Biochemist: The target is an (S)-ureidoglycine aminohydrolase cupin domain-containing protein from Pseudomonadota.

Target sequence: MSIANIMVYGQKLPAVEESRPDATKIIAGDPLQRTWNYYESSDGKLYSGIWEAEPGTWRINYDEAEYCIILEGQSRLTDEHGAVLELRPGSAIFIPPGFKGTWEVVTRTRKHYVIYL

Starting minibinder: MSAEERRRLKRELEELIEEARARLRRGEDASETIRRAAEVARKLHGSSSTLIRLAYERQLAKLAKQ

All structures and binding changes here are computed predictions, unconfirmed by measurement. What does the binder mutation K10R do?

Structural biologist: The predicted effect is positive. In helix 1, K10 only grazes target D63, E64 and L117. Arginine packs against D63 and L117 and hydrogen-bonds to the D63 backbone, probably helped by its longer reach. This variant becomes the current lead.

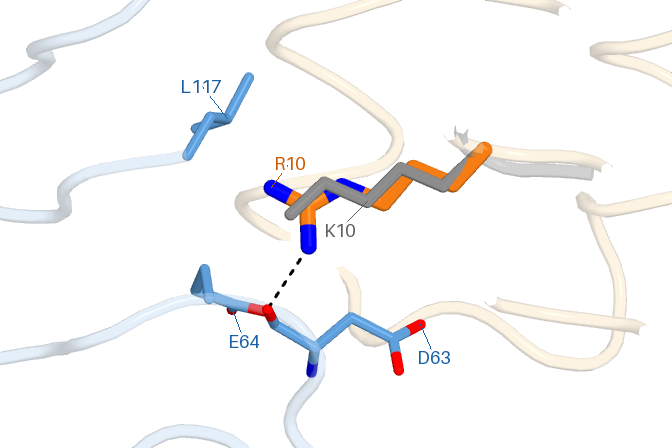
K10R beside target D63, E64 and L117, with the old side chain gray, the new one orange and target residues blue. In every panel, a dashed line is a polar contact in that particular model; the text follows the consensus of the predictions, so the two can differ.

Biochemist: What about R6Q+R53Q+L54F?

Structural biologist: It underperforms the current lead in silico. In helix 1, Q6 keeps the hydrogen bond to target N61 but loses the D63 salt bridge. In helix 3, Q53 makes no steady contact, while F54 extends its packing from target T35 to E17 and N37. Binder R58 also loses its salt bridge to E17, so lost charge pairing may outweigh the added packing.

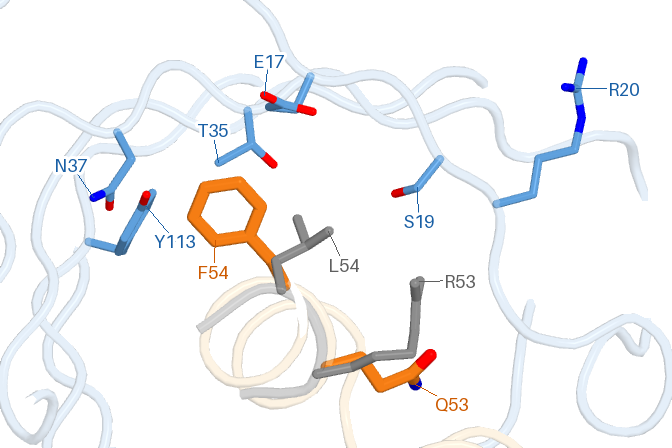
L54F+R53Q near target E17, S19, R20, T35 and N37.

Biochemist: And R21S+G46W+R53K?

Structural biologist: That comes out behind in the prediction. Serine removes the hydrogen bond from R21, in helix 1, to the target's D43 backbone. W46, in helix 2, merely brushes target K25, and K53 loses a faint contact with target S19 and R20. The missing hydrogen bond is a plausible cause, though no mutation is isolated.

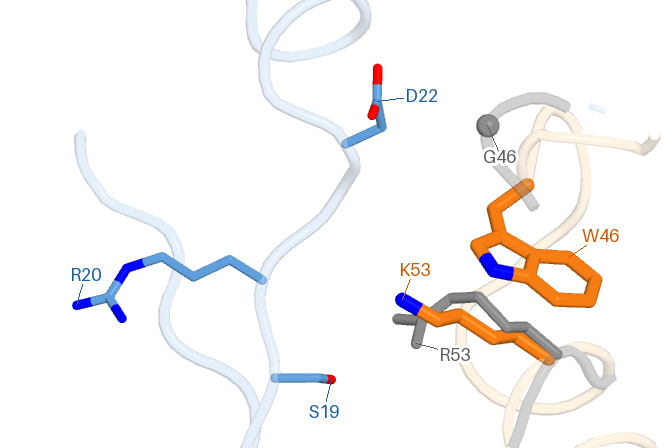
G46W+R53K near target S19, R20 and D22.

Biochemist: How does R6M+L51W+R53S fare?

Structural biologist: It is predicted to bind far more weakly. M6 cannot keep the salt bridge to target D63, although binder R10 picks one up, and S53 has no steady partner. In helix 3, tryptophan retains leucine's packing against target Y113 and I115 and adds T35. Its bulk may displace its neighbors, since binder T50 loses target Q33 and binder L54 loses T35.

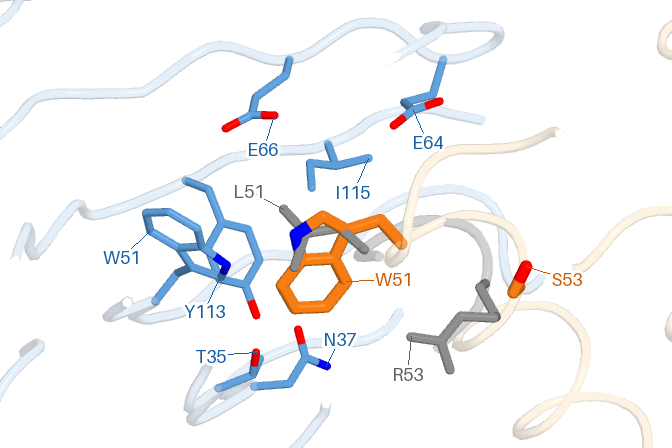
L51W+R53S near target T35, W51, Y113 and I115.

Biochemist: What happens with R10E?

Structural biologist: The predicted effect is strongly negative, and no reliable bound arrangement emerges. Glutamate would put negative charge near target D63 and E64, where arginine contacts D63, so repulsion is a reasonable inference.

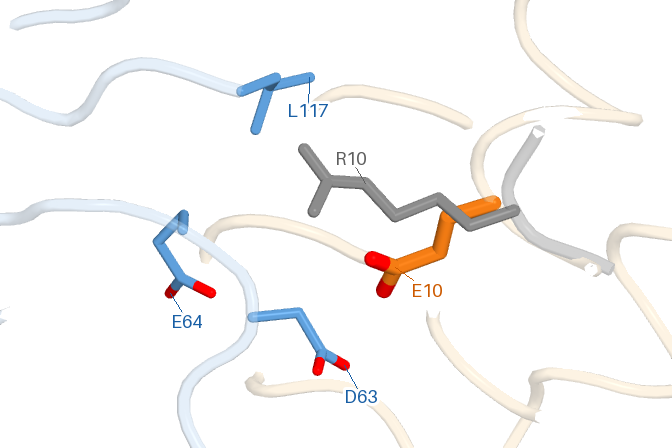
R10E beside target D63, E64 and L117.

Biochemist: And L51H?

Structural biologist: It underperforms in silico. Histidine still rests against target Y113 and I115 and adds a hydrogen bond to K111, but binder R10 and Y56 lose their packing against target D63 and L117, respectively. This hydrophobic patch seems to suit leucine better than a polar ring.

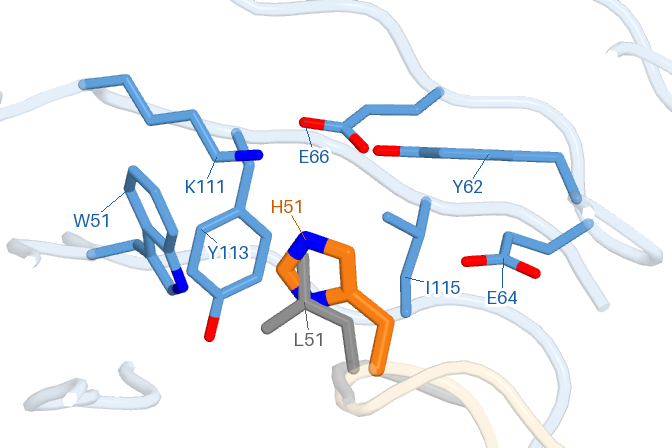
L51H among target W51, K111, Y113 and I115.

Biochemist: What does S49D do?

Structural biologist: Predicted binding is about unchanged. This loop serine hydrogen-bonds to target E64. Aspartate instead bonds to the backbone of target N61 and Y62 and packs against I60 and N61, but its like charge near E64 may cancel those gains. The current lead stays.

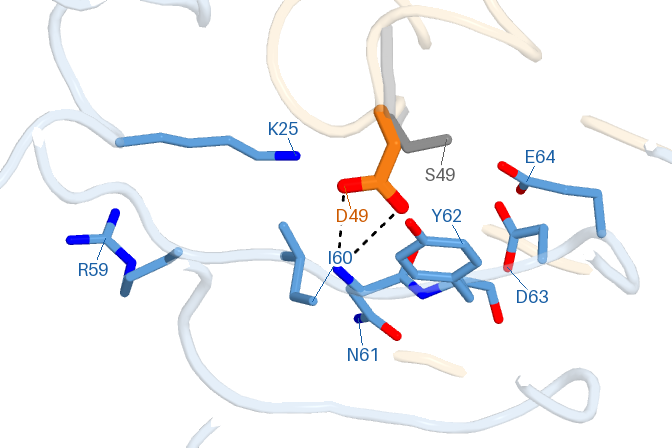
S49D near target I60, N61, Y62 and E64.

Biochemist: How about R21A+I52F+R53Y?

Structural biologist: It comes out far behind in the prediction, without a dependable model of the complex. Alanine cannot make R21's hydrogen bond to target D43, and tyrosine replaces the lightly engaged R53. In helix 3, I52 fits against target D63, E64 and L117, where phenylalanine might be too bulky, but the individual effects are unresolved.

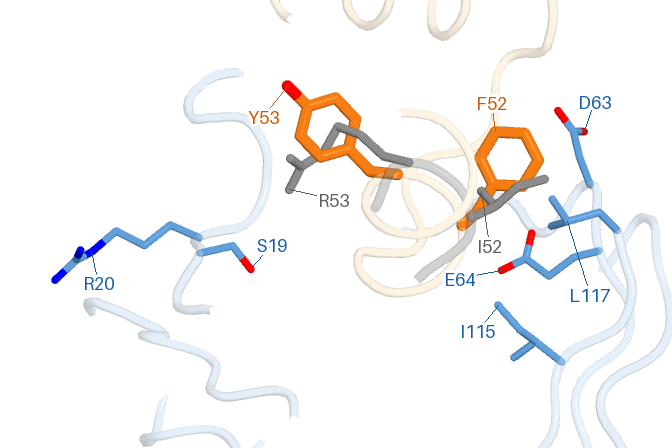
I52F+R53Y near target S19, R20, D63, E64 and L117.

Biochemist: And R10I+S47K+L51K?

Structural biologist: Binding is predicted to be much weaker, and the binder's placement is uncertain. Isoleucine cannot supply R10's hydrogen bond to target D63. K47, in helix 2, would bring positive charge near target K25, while K51 would put charge against hydrophobic target Y113 and I115. Any of these could contribute.

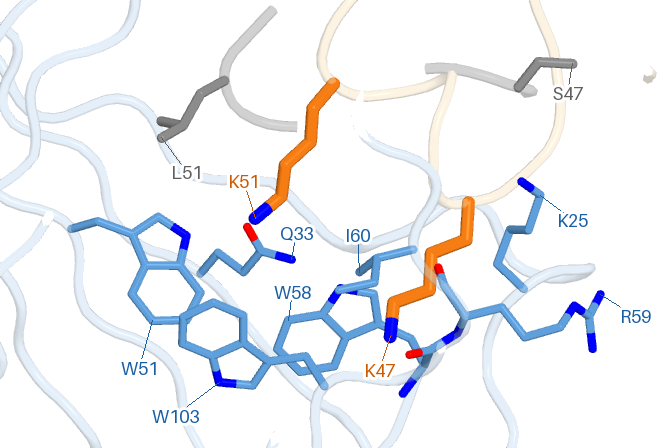
L51K+S47K laid onto the current lead's pose, near target K25, Q33, W51 and I60.

Biochemist: What about E14D+S49T+I52V?

Structural biologist: It outperforms the current lead in silico. D14, in helix 1, preserves the salt bridge to target K45. T49 keeps the hydrogen bond to target E64 and adds packing against Y62, plausibly through its extra methyl group. The smaller V52 retains target E64 and L117 but releases D63. Binder R21 gains packing against target D43, while binder R6 and R10 lose hydrogen bonds and R10 is left only grazing the target. The credit cannot be divided, and all three mutations join K10R in the current lead.

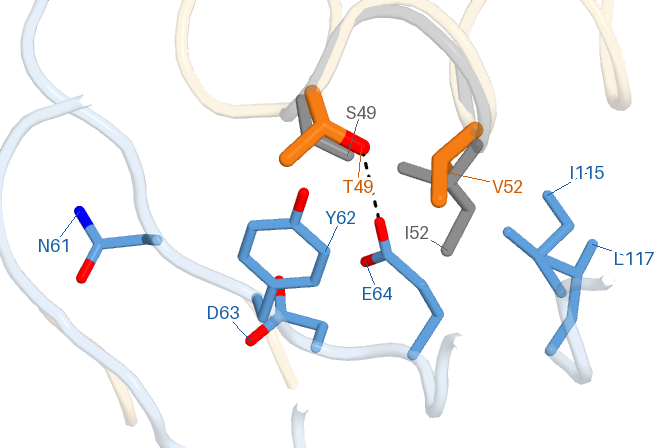
I52V+S49T near target Y62, D63, E64 and L117.

Biochemist: From there, what does D14N+R53V+Q59A do?

Structural biologist: Its predicted effect is strongly negative. Neutral N14 loses the salt bridge to target K45, and V53 has no steady partner. In helix 3, alanine removes Q59's hydrogen bonds to target Y47 and the G44 backbone. Losing these neighboring polar anchors together probably explains the drop.

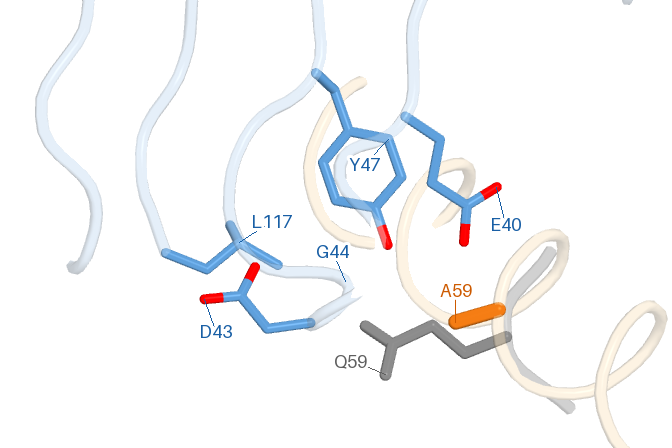
Q59A near target E40, G44 and Y47.

Biochemist: And E57Q?

Structural biologist: It comes out about level in the prediction and is not kept. Neither side chain at this helix 3 position steadily contacts the target. Binder R53 gains a hydrogen bond to the target's R20 backbone, with no evident benefit.

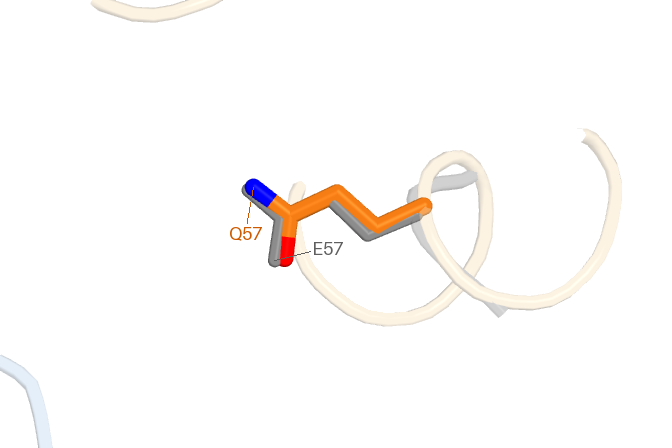
E57Q, with no target residue close enough to draw.

Biochemist: What about T50V?

Structural biologist: The predicted effect is roughly neutral, and T50 stays. In helix 3, valine preserves threonine's packing against target Q33 but loses the hydrogen bond. That bond may be dispensable, or offset by changes such as binder L51 reaching target T35.

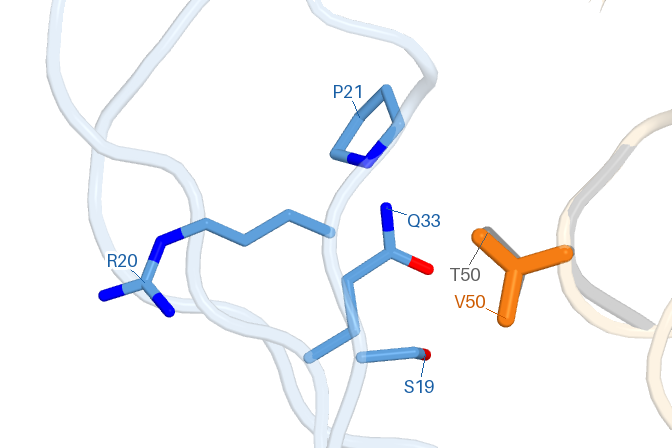
T50V near target S19, R20, P21 and Q33.

Biochemist: How does R10Y+T50D+Q59R do?

Structural biologist: It is predicted to bind more weakly. Y10 hydrogen-bonds to target D63, and D50 adds a bond to target S19 while retaining Q33. However, R59 keeps target G44 but loses the bond to Y47, and binder R21 and L54 lose target D43 and T35, respectively. The new hydrogen bonds apparently fail to compensate.

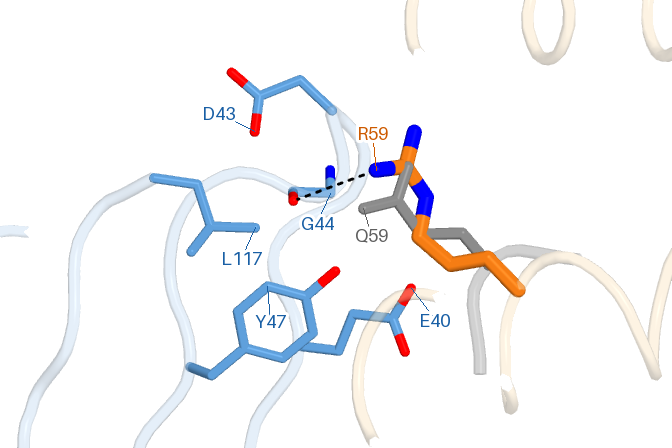
Q59R near target D43, G44 and Y47.

Biochemist: And G46E+S47G+T49G?

Structural biologist: That underperforms in silico. E46 brings negative charge close to target D22, G47 only skims target D63, and G49 gives up threonine's contacts with target Y62 and E64. Repulsion, lost contacts and a floppier loop could all matter.

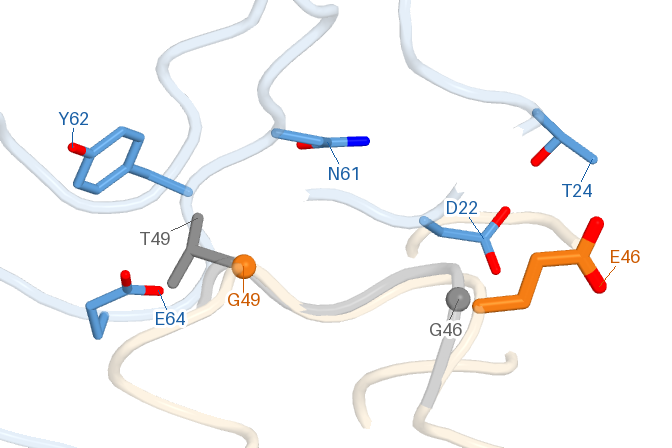
G46E+T49G near target D22, Y62 and E64.

Biochemist: What does K65S change?

Structural biologist: Predicted binding stays about the same, and the mutation is not adopted. Neither residue at this end of helix 3 steadily engages the target.

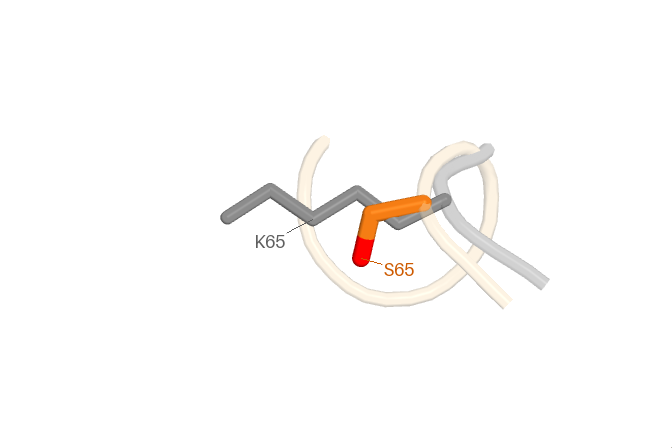
K65S, with no target residue near enough to show.

Biochemist: How about R10I+T50P+R58L?

Structural biologist: It comes out behind in the prediction. I10 packs against target D63, while P50 keeps packing against target Q33 without the hydrogen bond. In helix 3, L58 trades the salt bridge to target E17 and contact with N37 for packing against Y47. Since T50V tolerates losing the Q33 bond, the missing salt bridge or proline's rigid backbone seems a likelier cause.

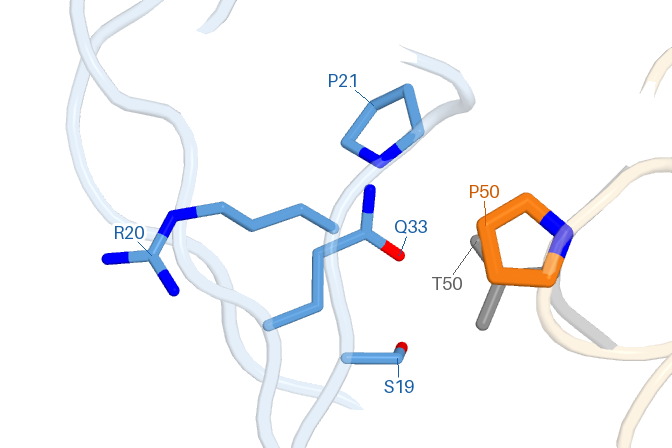
T50P near target S19, R20, P21 and Q33.

Biochemist: And H45K?

Structural biologist: The prediction is essentially a tie, so H45 stays. Neither side chain at this helix 2 position has a steady target partner, which probably explains the indifference.

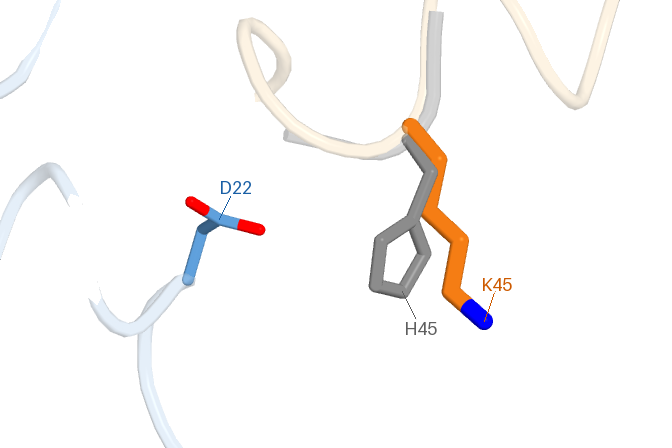
H45K near target D22.

Biochemist: Which design is best overall?

Structural biologist: K10R+E14D+S49T+I52V, which is predicted to bind far more tightly than the start, with a confidently modelled interface.

Final sequence: MSAEERRRLRRELDELIEEARARLRRGEDASETIRRAAEVARKLHGSSTTLVRLAYERQLAKLAKQ

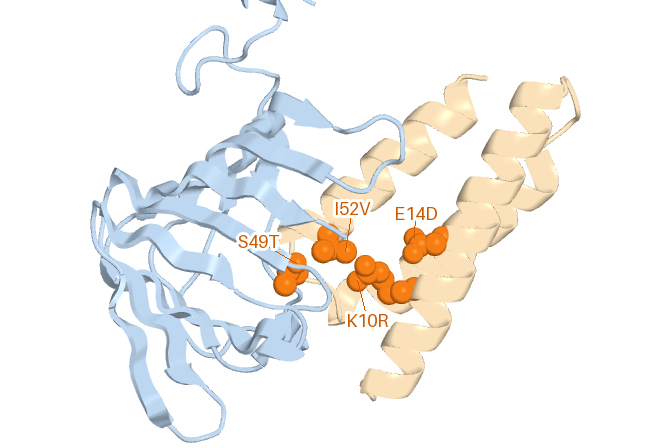
The final complex, with the target pale blue, the binder pale orange and side chains differing from the start as orange spheres.

Biochemist: What does this target want from a binder?

Structural biologist: The predictions favor modestly sized hydrophobic side chains on helix 3: L51 against target Y113 and I115, V52 against target E64 and L117, and L54 against target T35. Binder A55 and Y56 add packing against target Y47 and L117, and the loop's T49 offers a small hydroxyl-bearing side chain to target Y62 and E64.

Around that center, they favor complementary charges, with binder R6, D14, R58 and K62 pairing with target D63, K45, E17 and E40, respectively. Binder R21 and Q59 donate hydrogen bonds around target D43, G44 and Y47. Arginine is favored over lysine at binder position 10, although its final contacts are faint.

The predictions argue against glutamate at binder position 10 and histidine at 51. Less certainly, because those mutations come in combinations, they disfavor bulky aromatics at 51 and 52, charge at 51, extra glycines around the loop, and removal of the polar anchors.